# Edits to a minibinder against LP08842p

A tyrosine on a loop between two strands marks this site on LP08842p, a protein from Drosophilinae. A second, partly hydrophobic loop and an arginine complete the surface.

Target sequence (possibly one domain of the protein): MRGALMDYYLKILLVICAAHELAGGTIKSTRDAVYKKYLSLRSLPFEDCGSLYQVSYLDIESCTTLPCSMARNATIKVTVRFDDNGNGVSFLKHEVRWVFNYIKTQAAITPDPCDGDHGCIESASGGKAYWANIFVNETLPVMKGSMLWESKDANDQNLICFQVPVVITV

Starting minibinder, 66 residues: MSLRYEATERADRARLFRFVRGADGRWRLTFRSRTLRNERIITEAQARESLADQASDPFYEIRRYR

Computed backbone of the complex, before any changes:
Amino acid sequence: MRGALMDYYLKILLVICAAHELAGGTIKSTRDAVYKKYLSLRSLPFEDCGSLYQVSYLDIESCTTLPCSMARNATIKVTVRFDDNGNGVSFLKHEVRWVFNYIKTQAAITPDPCDGDHGCIESASGGKAYWANIFVNETLPVMKGSMLWESKDANDQNLICFQVPVVITV
Amino acid sequence: MSLRYEATERADRARLFRFVRGADGRWRLTFRSRTLRNERIITEAQARESLADQASDPFYEIRRYR
């Protein structure tokens, strides 16, 4: 009697699991919506060039595939999240450059985030974040290149260093 | 004998890259626009790579001098 009840409950449990799989069309649609949202929040790929603090997330406005297409005279929002290893980083000196044929040209960003007057954003997970708008100056060459982002401490040490392929368009 | 190439943007000829090979085999690469001029010494391999990239780019015209 007790063994038969145990087997009965196991069979009911298996039927419930099978019913969930058969109803998976609605669950798959919800999962696909969550997955698609997850993909839209996924970090843009980048080359790390010697960051002391791990860059955990990069978003560049209107860029979902590399190279990022950037029109002249556009203003593009860049958002960065990083792990400061609990050091409580409050100051970053940002040096952002365009790189074309190995020539580095200063990029203009606004605001200057984490500059002592504008704090870094605290993440709920204990990391740090910042954002800035980068201006695509009309003097830039129309060609493939990269955007190099360096954020340094007061000792000129690269806390953050990443590079992203870009294409400047008309 | 120095080699000189210019890769000029067809849409705005004020923007160009100039490649000049020095006697030591190192190249001086200059970017010029109306308001900017930057330059860097690059290797032979870097110069060849950059010139090949510019030659395949329809927005640029390459001229060789002397």

All structures and outcomes here were computed rather than measured, and remain unverified predictions. Each step edited the best binder so far, called the current lead, and was compared with it.

## 1. F31→Y

Binder F31, on the third strand, packed against target I103 and P141. With F31→Y, predicted binding went up sharply, and the variant became the current lead. The tyrosine kept P141, lost I103 and hydrogen-bonded to the backbone of target T139. Its hydroxyl probably supplied a polar anchor that phenylalanine could not.

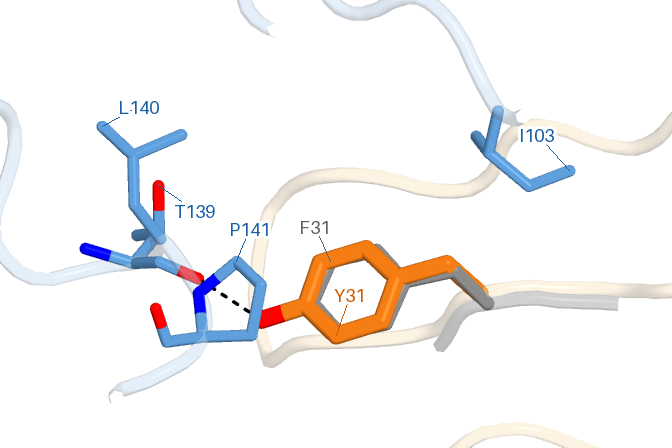
F31→Y near target I103, T139 and P141, with the old side chain gray, the new one orange and target residues blue. The close-ups each come from a single predicted structure, whose polar contacts are dashed; the discussion ignores those that don't recur across predictions.

## 2. Y31→V

Binder Y31 touched target P141 and the T139 backbone. The Y31→V mutant was expected to bind far less avidly than the current lead and was discarded. It could not be placed reliably on the target. Valine, lacking both ring and hydroxyl, was presumably too short to reach the loop.

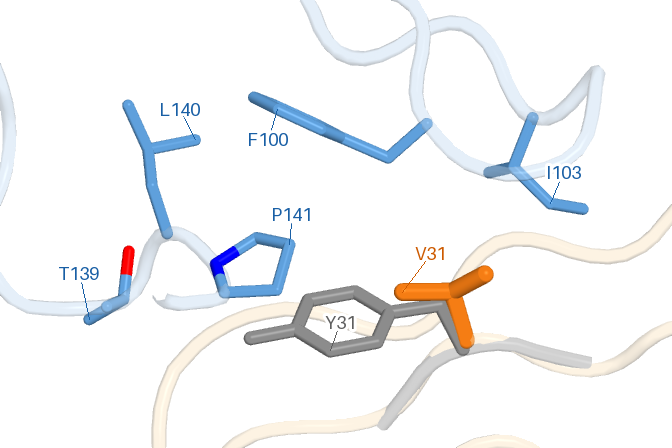
Y31→V laid onto the earlier pose, near target I103, T139 and P141.

## 3. R15→K and Q54→N

Binder R15, on the second strand, hydrogen-bonded to the target E138 backbone near the like-charged target R72. Binder Q54, on the helix, touched target M143. In a word, the prediction for R15→K with Q54→N was better, and both were kept.

K15 lost the hydrogen bond but lay against target R72 and T139. N54 hydrogen-bonded to target N101, which binder S50 stopped doing, and binder E49 gained packing with target Y102. The shorter side chains may have fitted more closely, but neither could be credited alone.

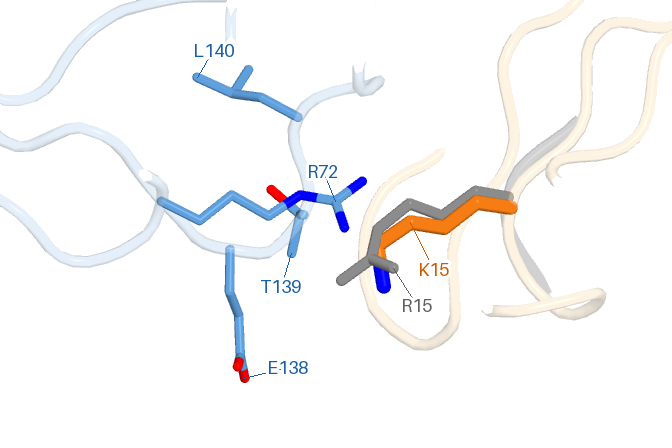
R15→K near target R72, E138 and T139.

## 4. F17→V and L29→A

Binder F17, on the second strand, sat among target F100, N101, I103, P141 and M143, while binder L29, on the third, touched target N101 and I103. The variant with F17→V and L29→A greatly underperformed the current lead in the model and was dropped. No dependable binding arrangement emerged. Shrinking both probably hollowed out the hydrophobic center, though their shares were not separated.

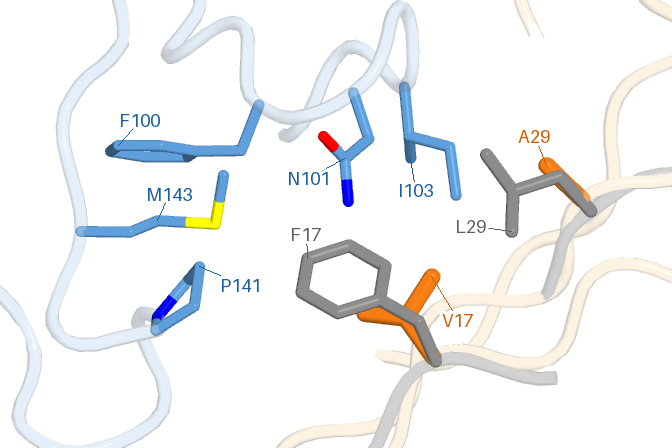
F17→V and L29→A laid onto the earlier pose, near target F100, N101, I103, P141 and M143.

## 5. E9→I

Binder E9, on the first strand, formed a salt bridge with target R72 and touched target V142. For predicted binding, E9→I was severely detrimental, and glutamate stayed. The variant had no trustworthy pose. Isoleucine offers neither charge nor hydrogen bonding, which this part of the site seemed to need.

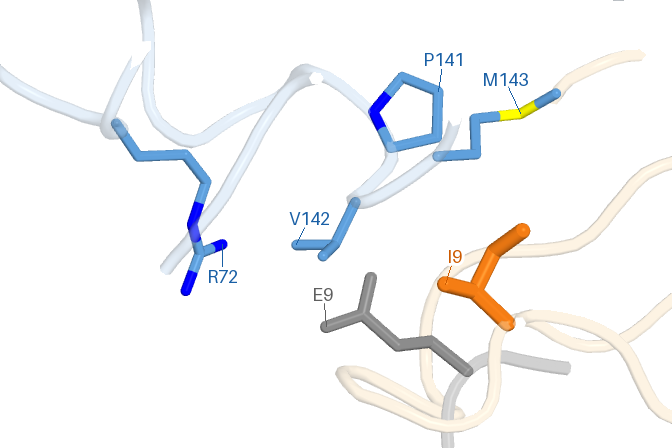
E9→I near target R72 and V142.

## 6. Y60→W

Binder Y60, on the fifth strand, packed against target V142 and M143 and hydrogen-bonded to the V142 backbone. For the Y60→W variant, computed affinity rose, making it the current lead.

Tryptophan kept the hydrogen bond and covered target P141 and M143. Binder E9 exchanged its salt bridge for a hydrogen bond to the target V142 backbone. Binder K15 lost its packing with target R72 and bonded to the backbone of target E138 and L140. The larger ring may have seated the binder better along this loop.

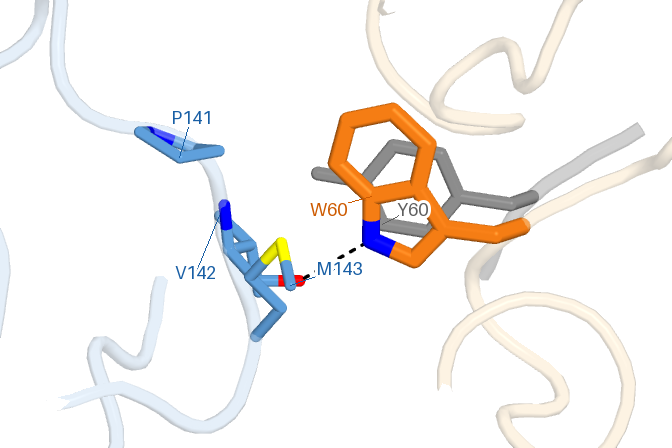
Y60→W near target P141, V142 and M143.

## 7. Y31→V and S50→Y

Binder Y31 now touched target I103, P141 and the T139 backbone, and binder S50, on the helix, rested against target N101. With Y31→V and S50→Y, modelled binding went down steeply, and neither was kept. The binder's placement was uncertain. Y31→V alone had done the same in step 2, so little could be learned about S50→Y.

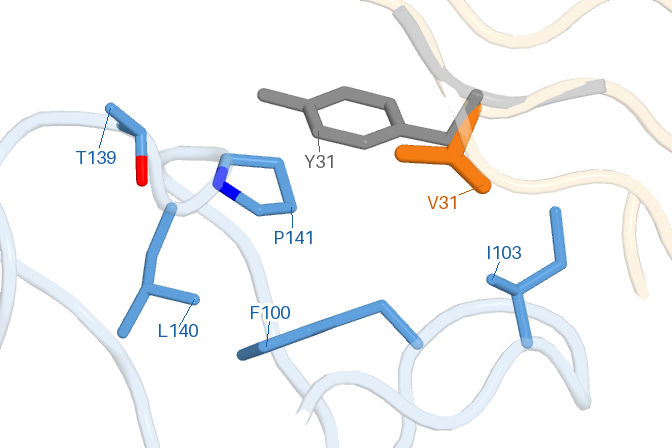
Y31→V laid onto the earlier pose, near target I103, T139 and P141.

## 8. F17→Q

Binder F17 bridged target F100, N101 and I103 on one side and P141 and M143 on the other. The F17→Q mutant was predicted to bind much less avidly and was set aside. The model found no convincing complex. A flexible, polar amide was probably a poor replacement for a ring in these largely nonpolar surroundings.

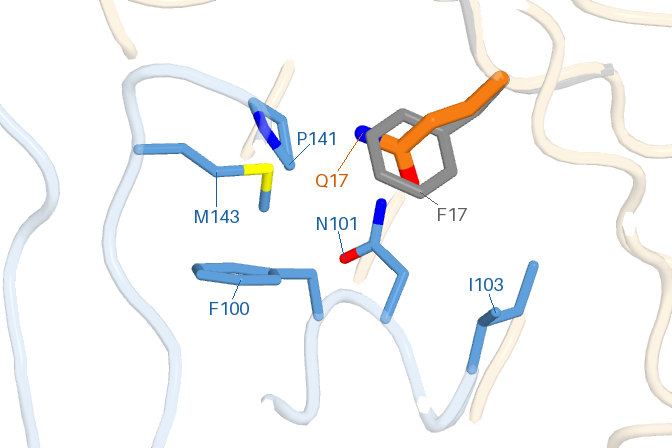
F17→Q laid onto the earlier pose, near target F100, I103, P141 and M143.

## 9. K15→L and E49→D

Binder K15 hydrogen-bonded to the backbone of target E138 and L140 and touched T139. Binder E49, on the helix, packed against and hydrogen-bonded to target Y102. The forecast for K15→L with E49→D was much worse, so the current lead stood.

L15 only grazed the target, and D49 kept the hydrogen bond without the packing. Binder E9 also lost target V142, and binder Y31 lost target I103. Either edit could have loosened the interface.

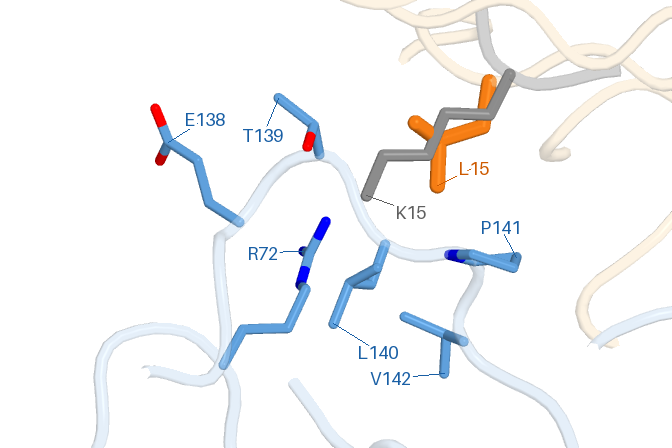
K15→L near target R72, E138, T139 and L140.

## 10. K15→L

Binder K15, with its bonds to the target E138 and L140 backbone, was next changed alone. The K15→L binder fell far short of the current lead in the prediction and was rejected.

Leucine made only glancing contact, and binder L36 lost target T139, although binder E9 regained its salt bridge with target R72. Lysine's backbone hydrogen bonds apparently outweighed any repulsion from R72. This edit alone could account for step 9.

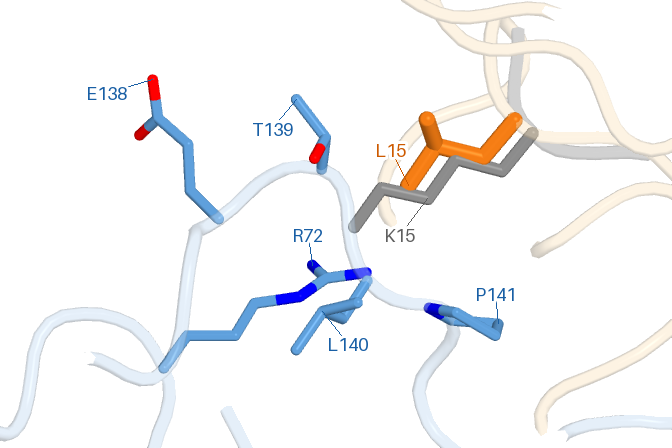
K15→L near target R72, E138, T139 and L140.

## 11. S50→I

Binder S50 lay against target N101. In the model, S50→I was strongly detrimental to binding, and serine was retained. Isoleucine touched target N101 and Y102, but binder N54 lost its hydrogen bond to N101. Binder E49 and F17 lost packing with target Y102 and F100, respectively. The branched side chain probably crowded its neighbors away from the target.

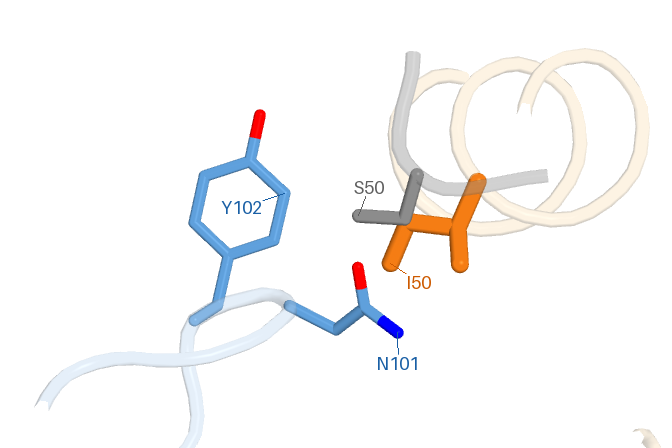
S50→I near target N101 and Y102.

## 12. F17→L

Binder F17 still filled the space among target F100, N101, I103, P141 and M143. For the F17→L variant, predicted affinity fell heavily, and the edit was dropped. Leucine merely brushed target N101, I103 and M143, and binder Y31 lost I103. Hydrophobicity alone seemed insufficient without the ring's reach and flat shape.

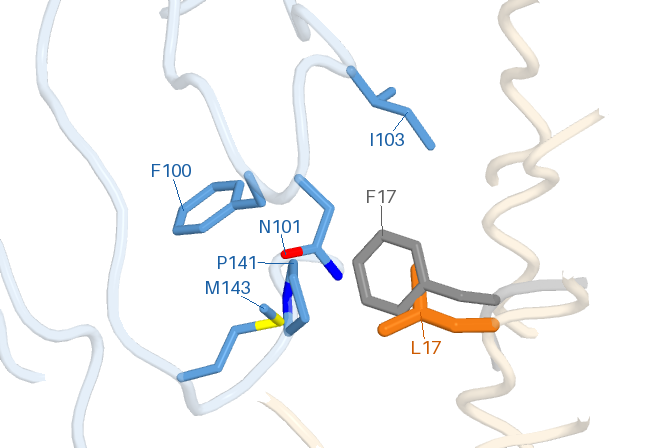
F17→L near target F100, N101, I103, P141 and M143.

## 13. F59→Y

Binder F59, in a loop, made only faint contact with target V142. With F59→Y, computed binding was essentially flat, and the current lead was unchanged. Tyrosine packed more fully against V142, but this apparently peripheral contact added little.

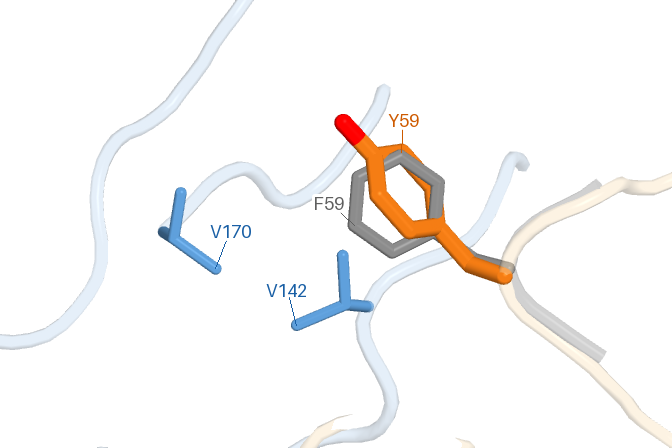
F59→Y near target V142 and V170.

## 14. R40→A

Binder R40, on the fourth strand, hydrogen-bonded to the target Y102 backbone and lay near the positive target K104. The R40→A mutant was expected to bind more avidly and became the current lead.

Alanine touched target I103, binder I42 gained target Y102, and binder D53 packed and formed a salt bridge with target K144. Removing bulk and charge repulsion probably allowed a closer approach that repaid the lost hydrogen bond.

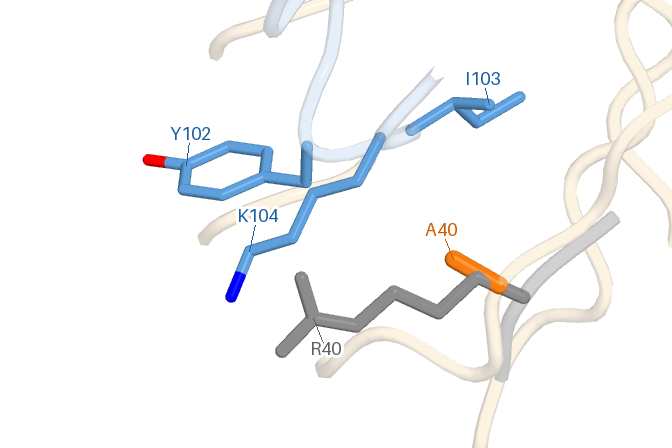
R40→A near target Y102, I103 and K104.

## 15. L29→A and S33→A

On the third strand, binder L29 touched target N101 and I103, and binder S33 touched target T139. The computed verdict on L29→A with S33→A was better, and both were carried forward.

A29 kept I103 and A33 kept T139. Binder F19 reached target N101, perhaps using space vacated by leucine, while binder L36 lost target T139. Neither edit was isolated, but the tolerance of A29 pointed to F17→V as the likelier problem in step 4.

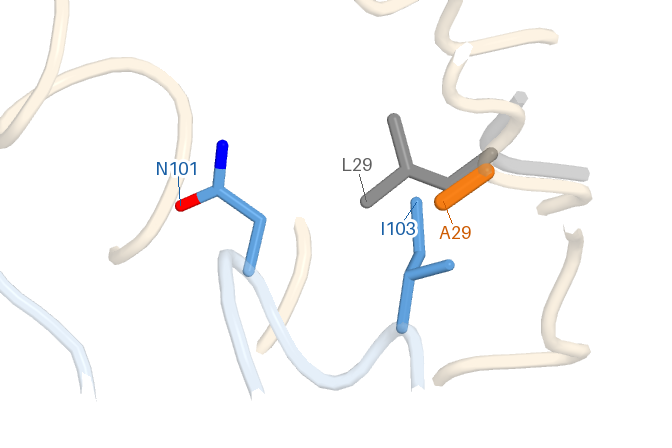
L29→A near target N101 and I103.

## 16. A33→V

Binder A33 rested against target T139. The A33→V binder was predicted to perform much like the current lead and was not adopted. Valine made the same contact, suggesting room for a little more bulk but no reward for it.

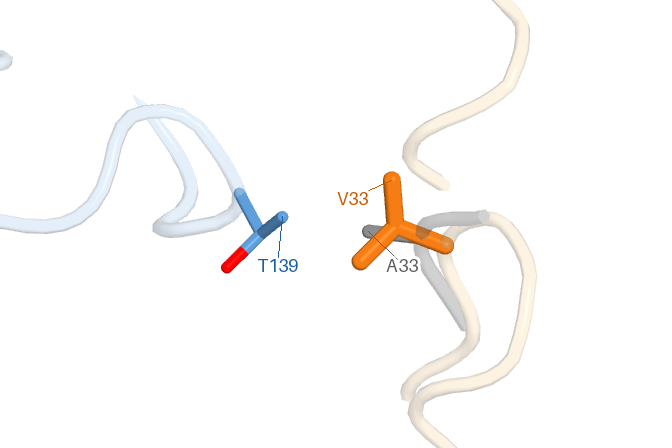
A33→V near target T139.

## 17. F17→Y and N54→F

Binder F17 touched target F100, N101, I103, P141 and M143, and binder N54 hydrogen-bonded to target N101. For modelled binding, F17→Y with N54→F was highly detrimental, and both were discarded.

Y17 kept every partner except F100, and F54 packed against target N101 and M143 without the hydrogen bond. Binder S50 bonded to N101 instead, while binder F19 and E49 lost packing with target N101 and Y102, respectively. A buried hydroxyl, a bulkier helix residue or both may have been responsible.

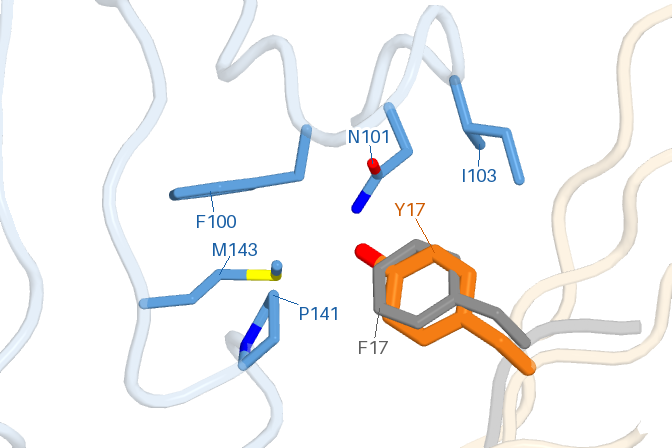
F17→Y near target F100, N101, I103, P141 and M143.

## Final design

The best design came from step 15 and carried R15→K, L29→A, F31→Y, S33→A, R40→A, Q54→N and Y60→W. Its interface was modelled with confidence, and it was predicted to bind far better than the start.

Final sequence: MSLRYEATERADRAKLFRFVRGADGRWRATYRARTLRNEAIITEAQARESLADNASDPFWEIRRYR

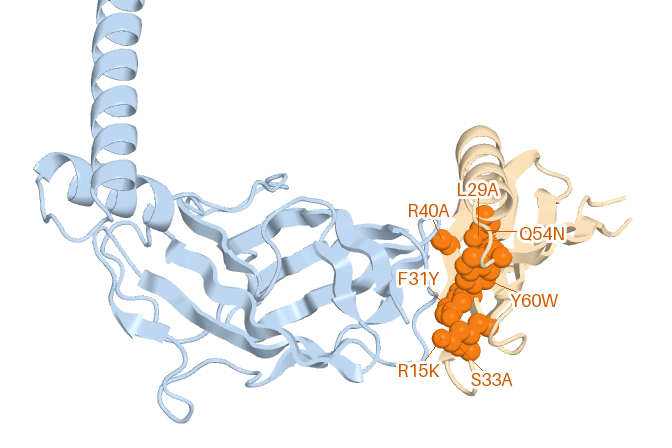
The final complex, with the target pale blue, the binder pale orange and side chains that differ from the start as orange spheres.

## What the predictions favored

The predictions favored a hydrophobic center bordered by hydrogen bonds to the target backbone. Binder F17 filled the patch around target F100, I103, P141 and M143, and every variant replacing it fared much worse. Binder Y31 and W60 each combined aromatic packing on target P141 with a backbone bond, to target T139 and V142, respectively. Binder E9 and K15 added polar contacts along the same loop.

Around target N101 and Y102, the model favored a small binder residue at position 50, with N54 and E49 providing hydrogen bonds. Alanine suited binder position 40 and, as a pair, 29 and 33, while the single edits at 33 and 59 made little difference. The choices to avoid were replacing binder F17, valine at 31, aliphatic residues at 9 or 15, bulk at 50, and arginine at 40 beside target K104.